The problem this site poses is how to cover a surface of mixed chemistry. The target, a GIY-YIG nuclease superfamily protein from Hyphomicrobiales, offers strands and helices in which aromatic and aliphatic side chains lie among polar and charged ones. A binder must bury the greasy groups without stranding the polar ones, which give up water on contact.

The target sequence is: MDGAYVYILKCADGSYYAGTARDGLQRRVDEHNAGSFGGYTALRRPVALVFSQWFERVTDAIAAERQIKGWSRAKRKL

The starting binder, a nanobody, is: DVQLVESGGGLVQPGGSLRLSCAASESIISTYSFAWYRQGPGEQRELVAVIFRGDDTLYADSVKGRFTISRDNAKNMVYLLMSNLRPEDTAVYYCNRQPITPWGQGTQVTVSS

Predicted structure:
């Protein structure tokens, strides 16, 4: 078992958060909404899962997450 | 099972434009998010653009201002309009949707003088 999801949450203020999860993607979303991670998403609850992608290699998922986190949300094209 | 078929690739000179298409085998109206990825020779597959269910979009910094992702729900199509292409955009391009969908064969884009 060597894969993971990359995922994107839409926060209540319309901003986006990216993360990775090896499994239990819905559990991870529930933890964000319970405030268990604190920080960005806890202050912007509720959050909703809007994108996920499974990668067979966890290193690919981590690379995708880093790429997304490097994007400025203020620079998104709308 | 939903299958996605990429097309529209080809050989183009630097500065040129191409529009890639992603056709779904079933109706996938506005209930899904879609993404385009690309993979250059010897590289990991990289995320290029995302279109969310509400039609918000995100782009990789390397393509921002040059690429536009869009969808046509009536035609069941997702597009990637690529402008001002550079040699570093050379890659096989893939579309995909959430939840897990098998990767298609992709469409080759080659930017070369």
């Amino acid at each position: 078992m060597d894969g993971a999801y990359v995922y994107i949450l839409k926060c209540a203020d319309g901003s986006y958060y990216a993360g990775t999860a090896r499994d239990g993607l819905q559990r991870r979303v529930d933890e964000h909404n319970a405030g268990s991670f604190g920080g960005y998403t806890a202050l912007r609850r509720p959050v909703a899962l809007v994108f996920s992608q499974w990668f067979e290699r966890v290193t690919d998922a981590i690379a995708a997450e880093r790429q997304i986190k490097g994007w400025s949300r203020a620079k998104r094209k709308l | 099972d939903v299958q996605l078929v990429e097309s529209g690739g080809g050989l183009v000179q630097p500065g040129g434009s191409l529009r890639l298409s992603c056709a779904a085998s079933e109706s996938i109206i506005s209930t899904y998010s879609f993404a385009w990825y690309r993979q250059g020779p010897g590289e990991q597959r990289e995320l290029v653009a995302v279109i969310f269910r509400g039609d918000d979009t995100l782009y990789a910094d390397s393509v921002k201002g040059r690429f536009t992702i869009s969808r046509d729900n009536a035609k069941n199509m997702v597009y990637l309009l690529m402008s001002n292409l550079r040699p570093e955009d050379t890659a096989v391009y893939y579309c995909n949707r959430q939840p897990i969908t098998p990767w298609g064969q992709g469409t080759q884009v080659t930017v070369s003088s």

Numbering runs sequentially along each chain and follows no antibody scheme. All structures and effects on binding described here are computed, not measured in a laboratory. Each mutant is made from, and compared with, the best design so far, called the current lead.

## Asparagine at 58

Changing Leu58 to Asn in CDR2 gives a mutant predicted to bind less tightly than the starting design. Leucine packs against target Trp71, whereas the mutant cannot be placed on the target with confidence. A polar amide is plausibly a poor cover for the indole ring.

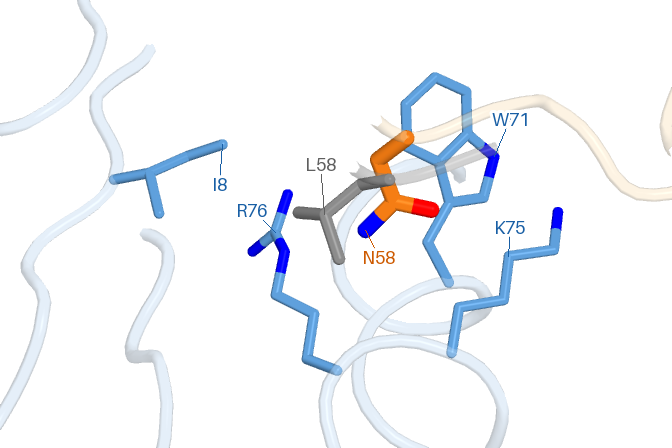
Leu58 to Asn near target Ile8, Trp71, Lys75 and Arg76, with the old side chain gray, the new one orange and the target's residues blue. These views use one predicted model apiece and draw its polar contacts as dashes; the text follows the consensus of the predictions, so the two can differ.

## Glycine at 98

With Gln98 changed to Gly in CDR3, the binder is expected to improve on the current lead. Glutamine lies against target Phe51 and Ser52 and hydrogen bonds to the Ser52 backbone; glycine only grazes Ser52 and Gln53. However, binder Pro99 now meets target Tyr5 and Ser52, and binder Leu58 reaches target Tyr16. Removing the side chain may let the loop settle closer. Gly98 is carried forward.

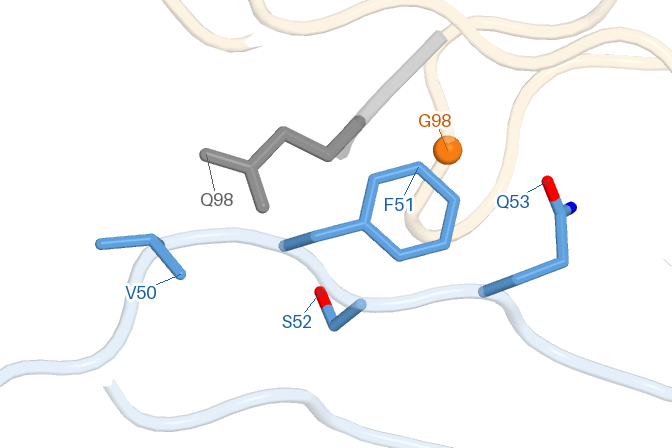
Gln98 to Gly beside target Val50, Phe51, Ser52 and Gln53.

## Leucine at 100

The prediction places Ile100 to Leu, in CDR3, below the current lead. Isoleucine rests on target Trp54, which leucine scarcely reaches. New contacts from binder Ser33 to target Phe51 and from the Gly98 backbone to target Gln53 do not compensate. Since the residues are isomers, shape is the likely cause.

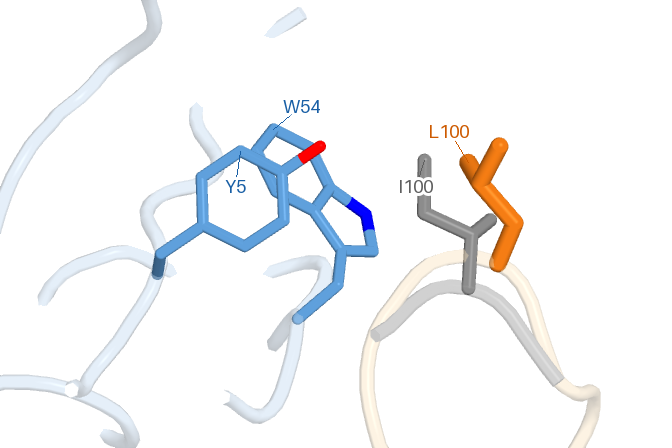
Ile100 to Leu with target Tyr5 and Trp54.

## Asparagine at 97

For Arg97 to Asn, also in CDR3, the modelled affinity is lower than that of the current lead. Arginine only brushes target Phe51 and Ser52, and asparagine makes no lasting contact. Further along the loop, Pro99 loses its backbone hydrogen bond to target Trp54, and Ile100 loses its packing on that residue. Arg97 may therefore help hold the loop in shape.

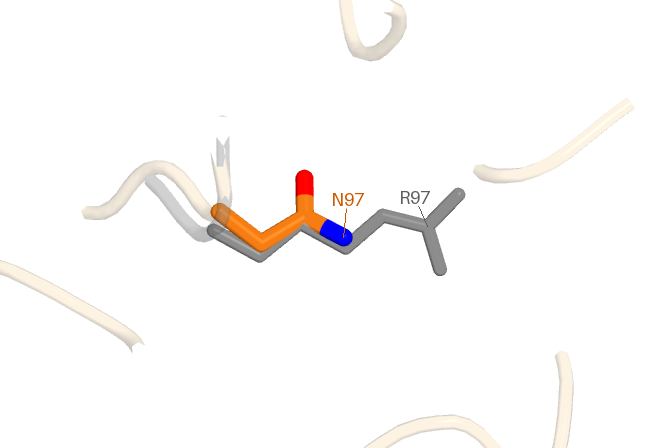
Arg97 to Asn, with no target residue near enough to be drawn.

## Methionine at 58

What Leu58 to Met produces is essentially unaltered predicted binding. Leucine in the current lead touches target Tyr16, while methionine lies on Trp71 instead, and the binder's Pro99 backbone gains a hydrogen bond to target Gln53. Exchanging one aromatic partner for another appears to be an even trade, and leucine stays.

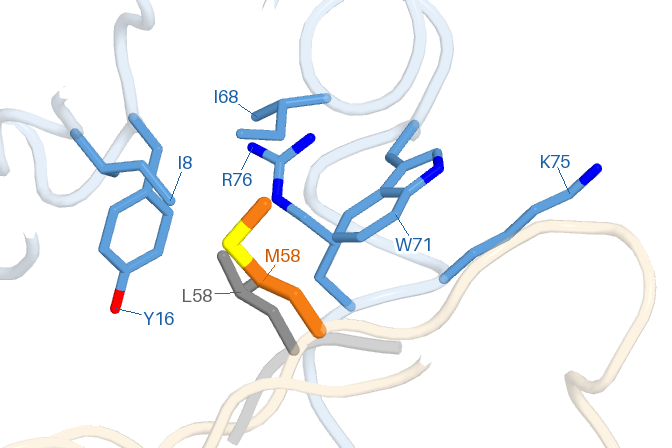
Leu58 to Met among target Ile8, Tyr16, Ile68, Trp71, Lys75 and Arg76.

## Substitutions at 52, 56 and 58

A mutant combining Phe52 to Val, Asp56 to Gly and Leu58 to Tyr, all in CDR2, is predicted to bind less tightly than the current lead. Phe52 covers target Ile8, Tyr16, Val50 and Phe51, of which valine keeps only Val50. Glycine gives up the aspartate's salt bridge to target Lys10 and hydrogen bond to Tyr16. Tyrosine adds target Trp71 to the Tyr16 contact, while binder Ser33 and Val50 gain packing on target Phe51 and Trp71, respectively. The losses seem to outweigh the gains, but no single substitution can be blamed.

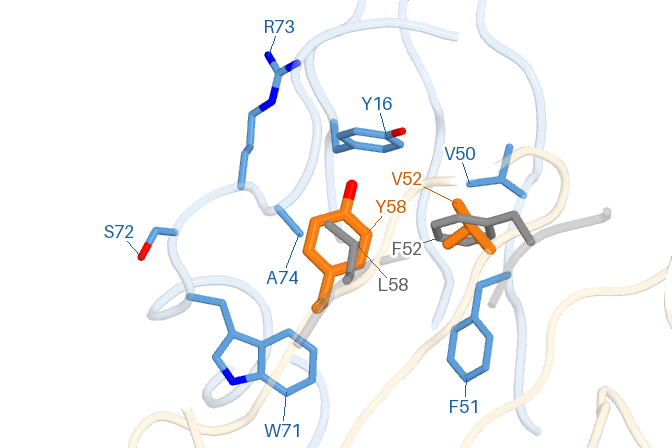
Leu58 to Tyr and Phe52 to Val, with target residues including Tyr16, Val50, Phe51 and Trp71.

## Substitutions at 56, 99 and 100

Asp56 to Thr, Pro99 to Gly and Ile100 to Leu together give what is likely a far poorer binder in the model. No reliable pose emerges. In the current lead, Asp56 bonds to target Lys10 and Tyr16, Pro99 packs on target Tyr5 and Ser52 and pairs with the Trp54 backbone, and Ile100 rests on Trp54. Leu100 is already unfavorable alone; removing a charge and loosening CDR3 may add to the cost.

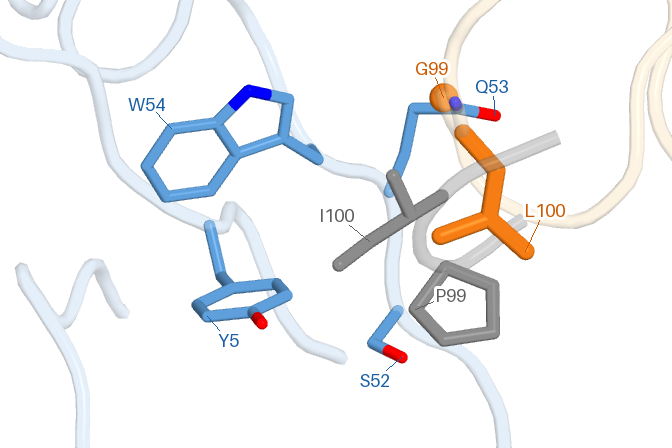
Pro99 to Gly and Ile100 to Leu, overlaid on the earlier design's pose beside target Tyr5, Ser52, Gln53 and Trp54.

## Serine at 96

Asn96 to Ser, at the base of CDR3, falls below the current lead in predicted binding. Asparagine packs against target Gln53; serine hydrogen bonds to it instead, and binder Leu58 loses contact with target Tyr16. A new hydrogen bond need not be a gain, since it replaces bonds to water, and here it may be worth less than the lost packing.

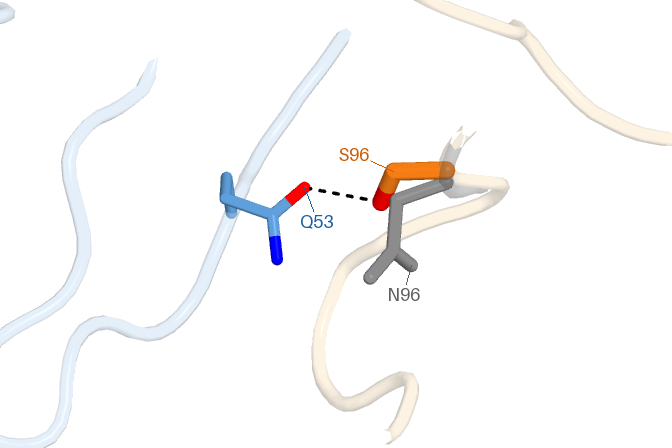
Asn96 to Ser next to target Gln53.

## Isoleucine at 50

With binder Val50 changed to Ile in CDR2, computed affinity rises above that of the current lead. Both residues pack on target Phe51, and Leu58 loses its contact with target Tyr16, so the contacts alone do not explain the gain. The extra carbon may fill the space beside the ring more completely. Ile50 joins Gly98 in the current lead.

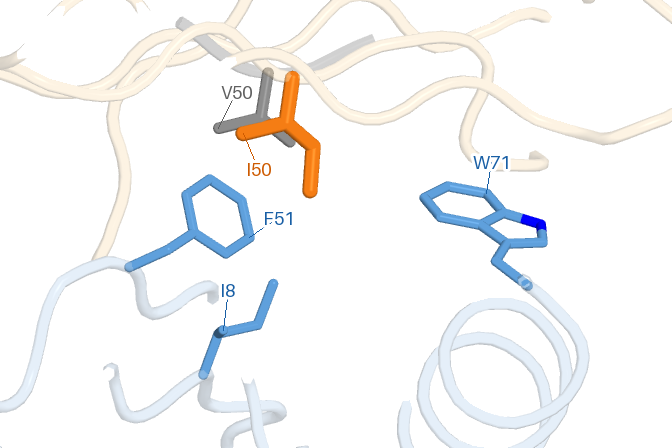
Val50 to Ile with target Ile8, Phe51 and Trp71.

## Substitutions at 33, 52 and 58

Ser33 to Gly in CDR1, with Phe52 to Val and Leu58 to Phe in CDR2, yields tighter predicted binding. Glycine forfeits the serine's hydrogen bond to the target Val50 backbone, and valine again retains only target Val50 from the broad Phe52 footprint. Position 58 moves from target Trp71 and Arg76 to span Tyr16 and Trp71. Binder Ile50 now reaches target Ile68, and binder Arg53 packs on target Val50 and pairs with its backbone.

Binder Gln44 loses its hydrogen bond to target Asp60 and binder Ala60 leaves target Trp71, but binder Lys64 also moves away from the like charge of target Lys75. Smaller residues at 33 and 52 may permit a closer approach, although the individual contributions cannot be separated. All three substitutions are carried forward.

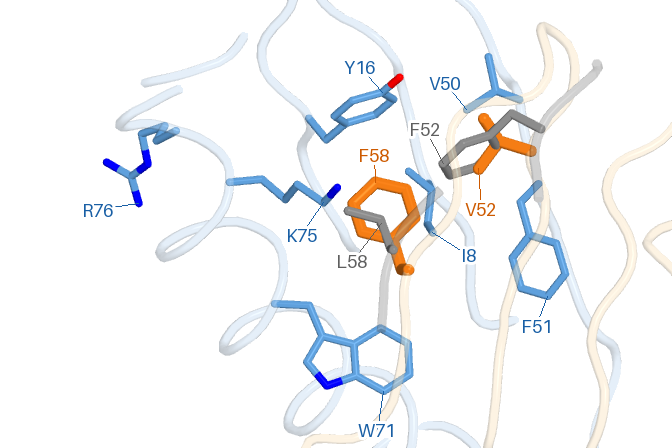
Phe52 to Val and Leu58 to Phe, with target residues including Tyr16, Val50, Phe51 and Trp71.

## Tyrosine at 34

The Phe34 to Tyr mutant, altered in CDR1, is predicted to bind about as tightly as the current lead. Either ring makes only marginal contact with target Phe51, so the added hydroxyl seems to have little to act on. Phe34 is retained.

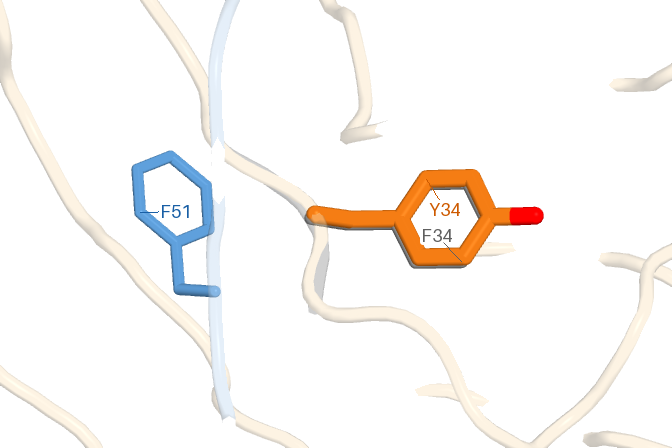
Phe34 to Tyr near target Phe51.

## Tryptophan at 53

Arg53 to Trp in CDR2 leaves the binder on a par with the current lead in the model. Both residues pack on target Val50 and hydrogen bond to it backbone to backbone, and binder Ala60 regains target Trp71. A main-chain bond needs no particular side chain, which probably explains the tolerance. Arginine stays.

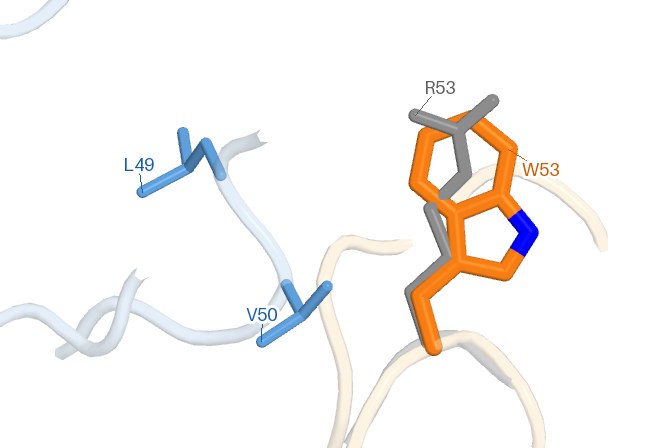
Arg53 to Trp beside target Leu49 and Val50.

## Valine at 98

The calculation puts Gly98 to Val far below the current lead. In that design, the glycine backbone hydrogen bonds to target Ser52, including a bond between the two main chains. Valine replaces these bonds with packing on target Tyr5, Ser52 and Gln53. Binder Ile100 loses target Tyr5, while Phe58 picks up target Ser72. As glutamine is also less favorable than glycine, a side chain here seems to obstruct the loop's close fit to the strand.

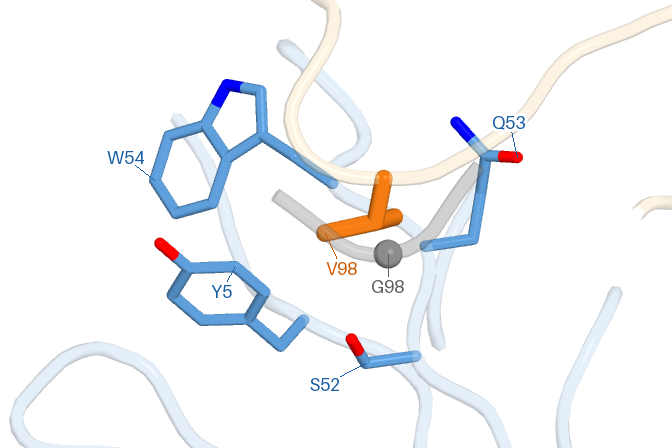
Gly98 to Val with target Tyr5, Ser52, Gln53 and Trp54.

## Asparagine at 50

After Ile50 to Asn, the expected affinity is far lower. Isoleucine sits among target Phe51, Ile68 and Trp71; asparagine keeps the two rings but loses Ile68. The size of the penalty suggests the cost of burying an amide among nonpolar groups, consistent with isoleucine also outperforming the smaller valine.

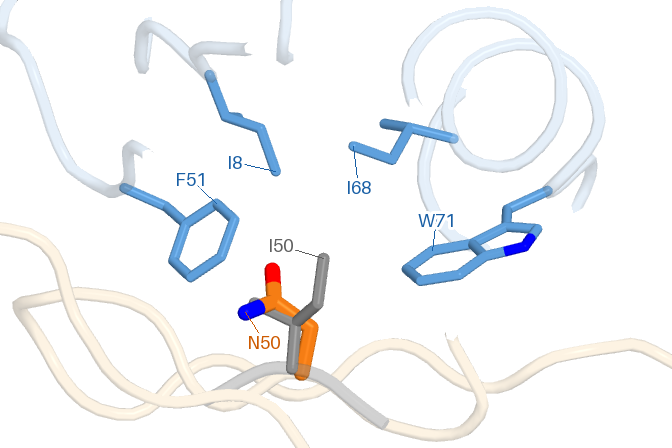
Ile50 to Asn among target Ile8, Phe51, Ile68 and Trp71.

## Asparagine at 59

Tyr59 to Asn in CDR2 produces no clear change in predicted binding. Neither residue does more than skim target Trp71. Binder Ala60 gains contact with that ring, while Ile100 loses target Tyr5. The position appears peripheral, and the substitution is not kept.

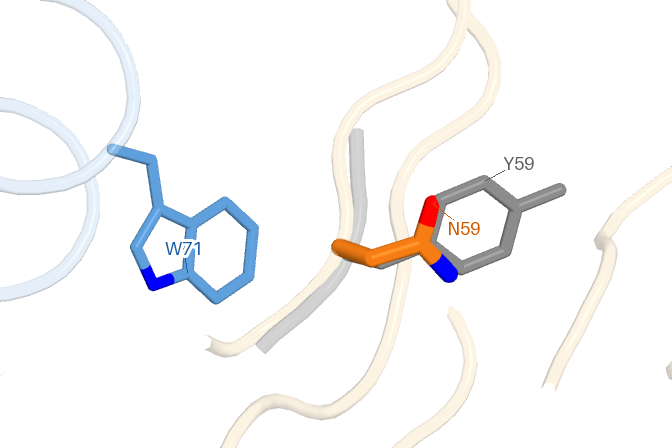
Tyr59 to Asn near target Trp71.

## Substitutions at 53, 57 and 100

The mutant carrying Arg53 to Met, Thr57 to Ala and Ile100 to Lys is predicted to bind about as well as the current lead. Methionine preserves the backbone bond and packing with target Val50, and position 57 has no stable contact in either form. Lysine keeps target Trp54, presumably through its aliphatic stem, but loses Tyr5; binder Ala60 gains target Trp71. Small opposing effects could be hidden here, and none of the three is adopted.

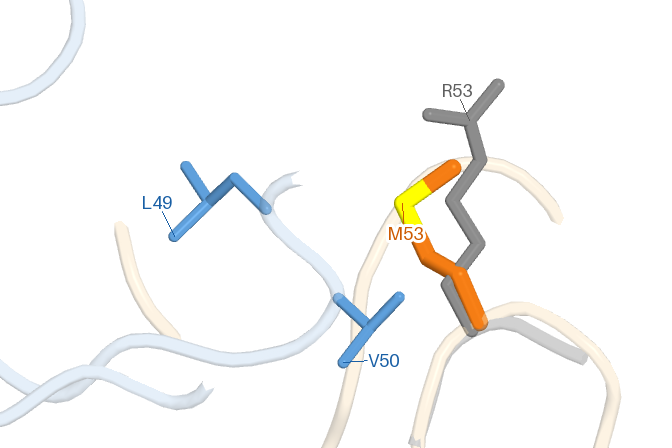
Arg53 to Met beside target Leu49 and Val50.

## Methionine at 33

Gly33 to Met is computed to make a much poorer binder. Methionine packs on target Val50 and Phe51, which glycine hardly touches. Yet binder Arg53 loses both its backbone bond and its packing with target Val50, and binder Tyr37 no longer packs on target Gln53. The long side chain probably acts as a wedge, making local contacts at the expense of its neighbors.

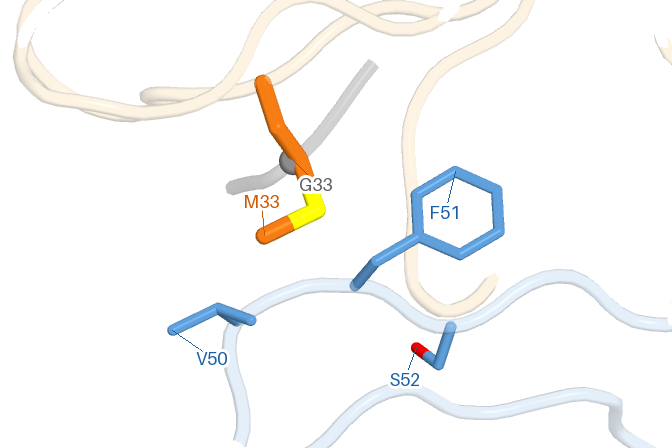
Gly33 to Met against target Val50, Phe51 and Ser52.

## What the target asks of a binder

The best design overall carries Ser33 to Gly, Val50 to Ile, Phe52 to Val, Leu58 to Phe and Gln98 to Gly. It is predicted to bind far better than the starting nanobody, with moderate confidence in the modelled interface.

Its sequence is: DVQLVESGGGLVQPGGSLRLSCAASESIISTYGFAWYRQGPGEQRELVAIIVRGDDTFYADSVKGRFTISRDNAKNMVYLLMSNLRPEDTAVYYCNRGPITPWGQGTQVTVSS

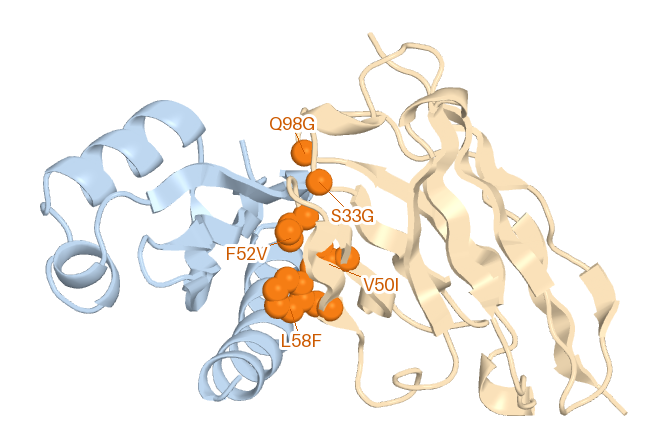
The whole final complex, with the target pale blue, the binder pale orange and side chains that differ from the start as orange spheres.

The predictions favor nonpolar cover for target Tyr16, Phe51, Ile68 and Trp71. Binder position 50 does best with isoleucine, and 58 suits a sizeable hydrophobe, with phenylalanine succeeding alongside Gly33 and Val52. Binder Ala35 and Leu47 complete this patch. Around it, binder Asp56 hydrogen bonds to target Tyr16, and Tyr37, Asn96 and Trp103 enclose target Gln53, although only Asn96 is tested alone.

Along the target strand from Val50 to Trp54, the predictions favor close backbone contact. This calls for glycine at binder position 98 and little bulk at 33, while the side chain at 53 can vary. CDR3 fares best keeping Asn96, Arg97 and Pro99, with isoleucine preferred to leucine against target Trp54. The choices to avoid are asparagine at 50 or 58 and bulk at 33 or 98, where added side-chain contacts come with the loss of backbone hydrogen bonds.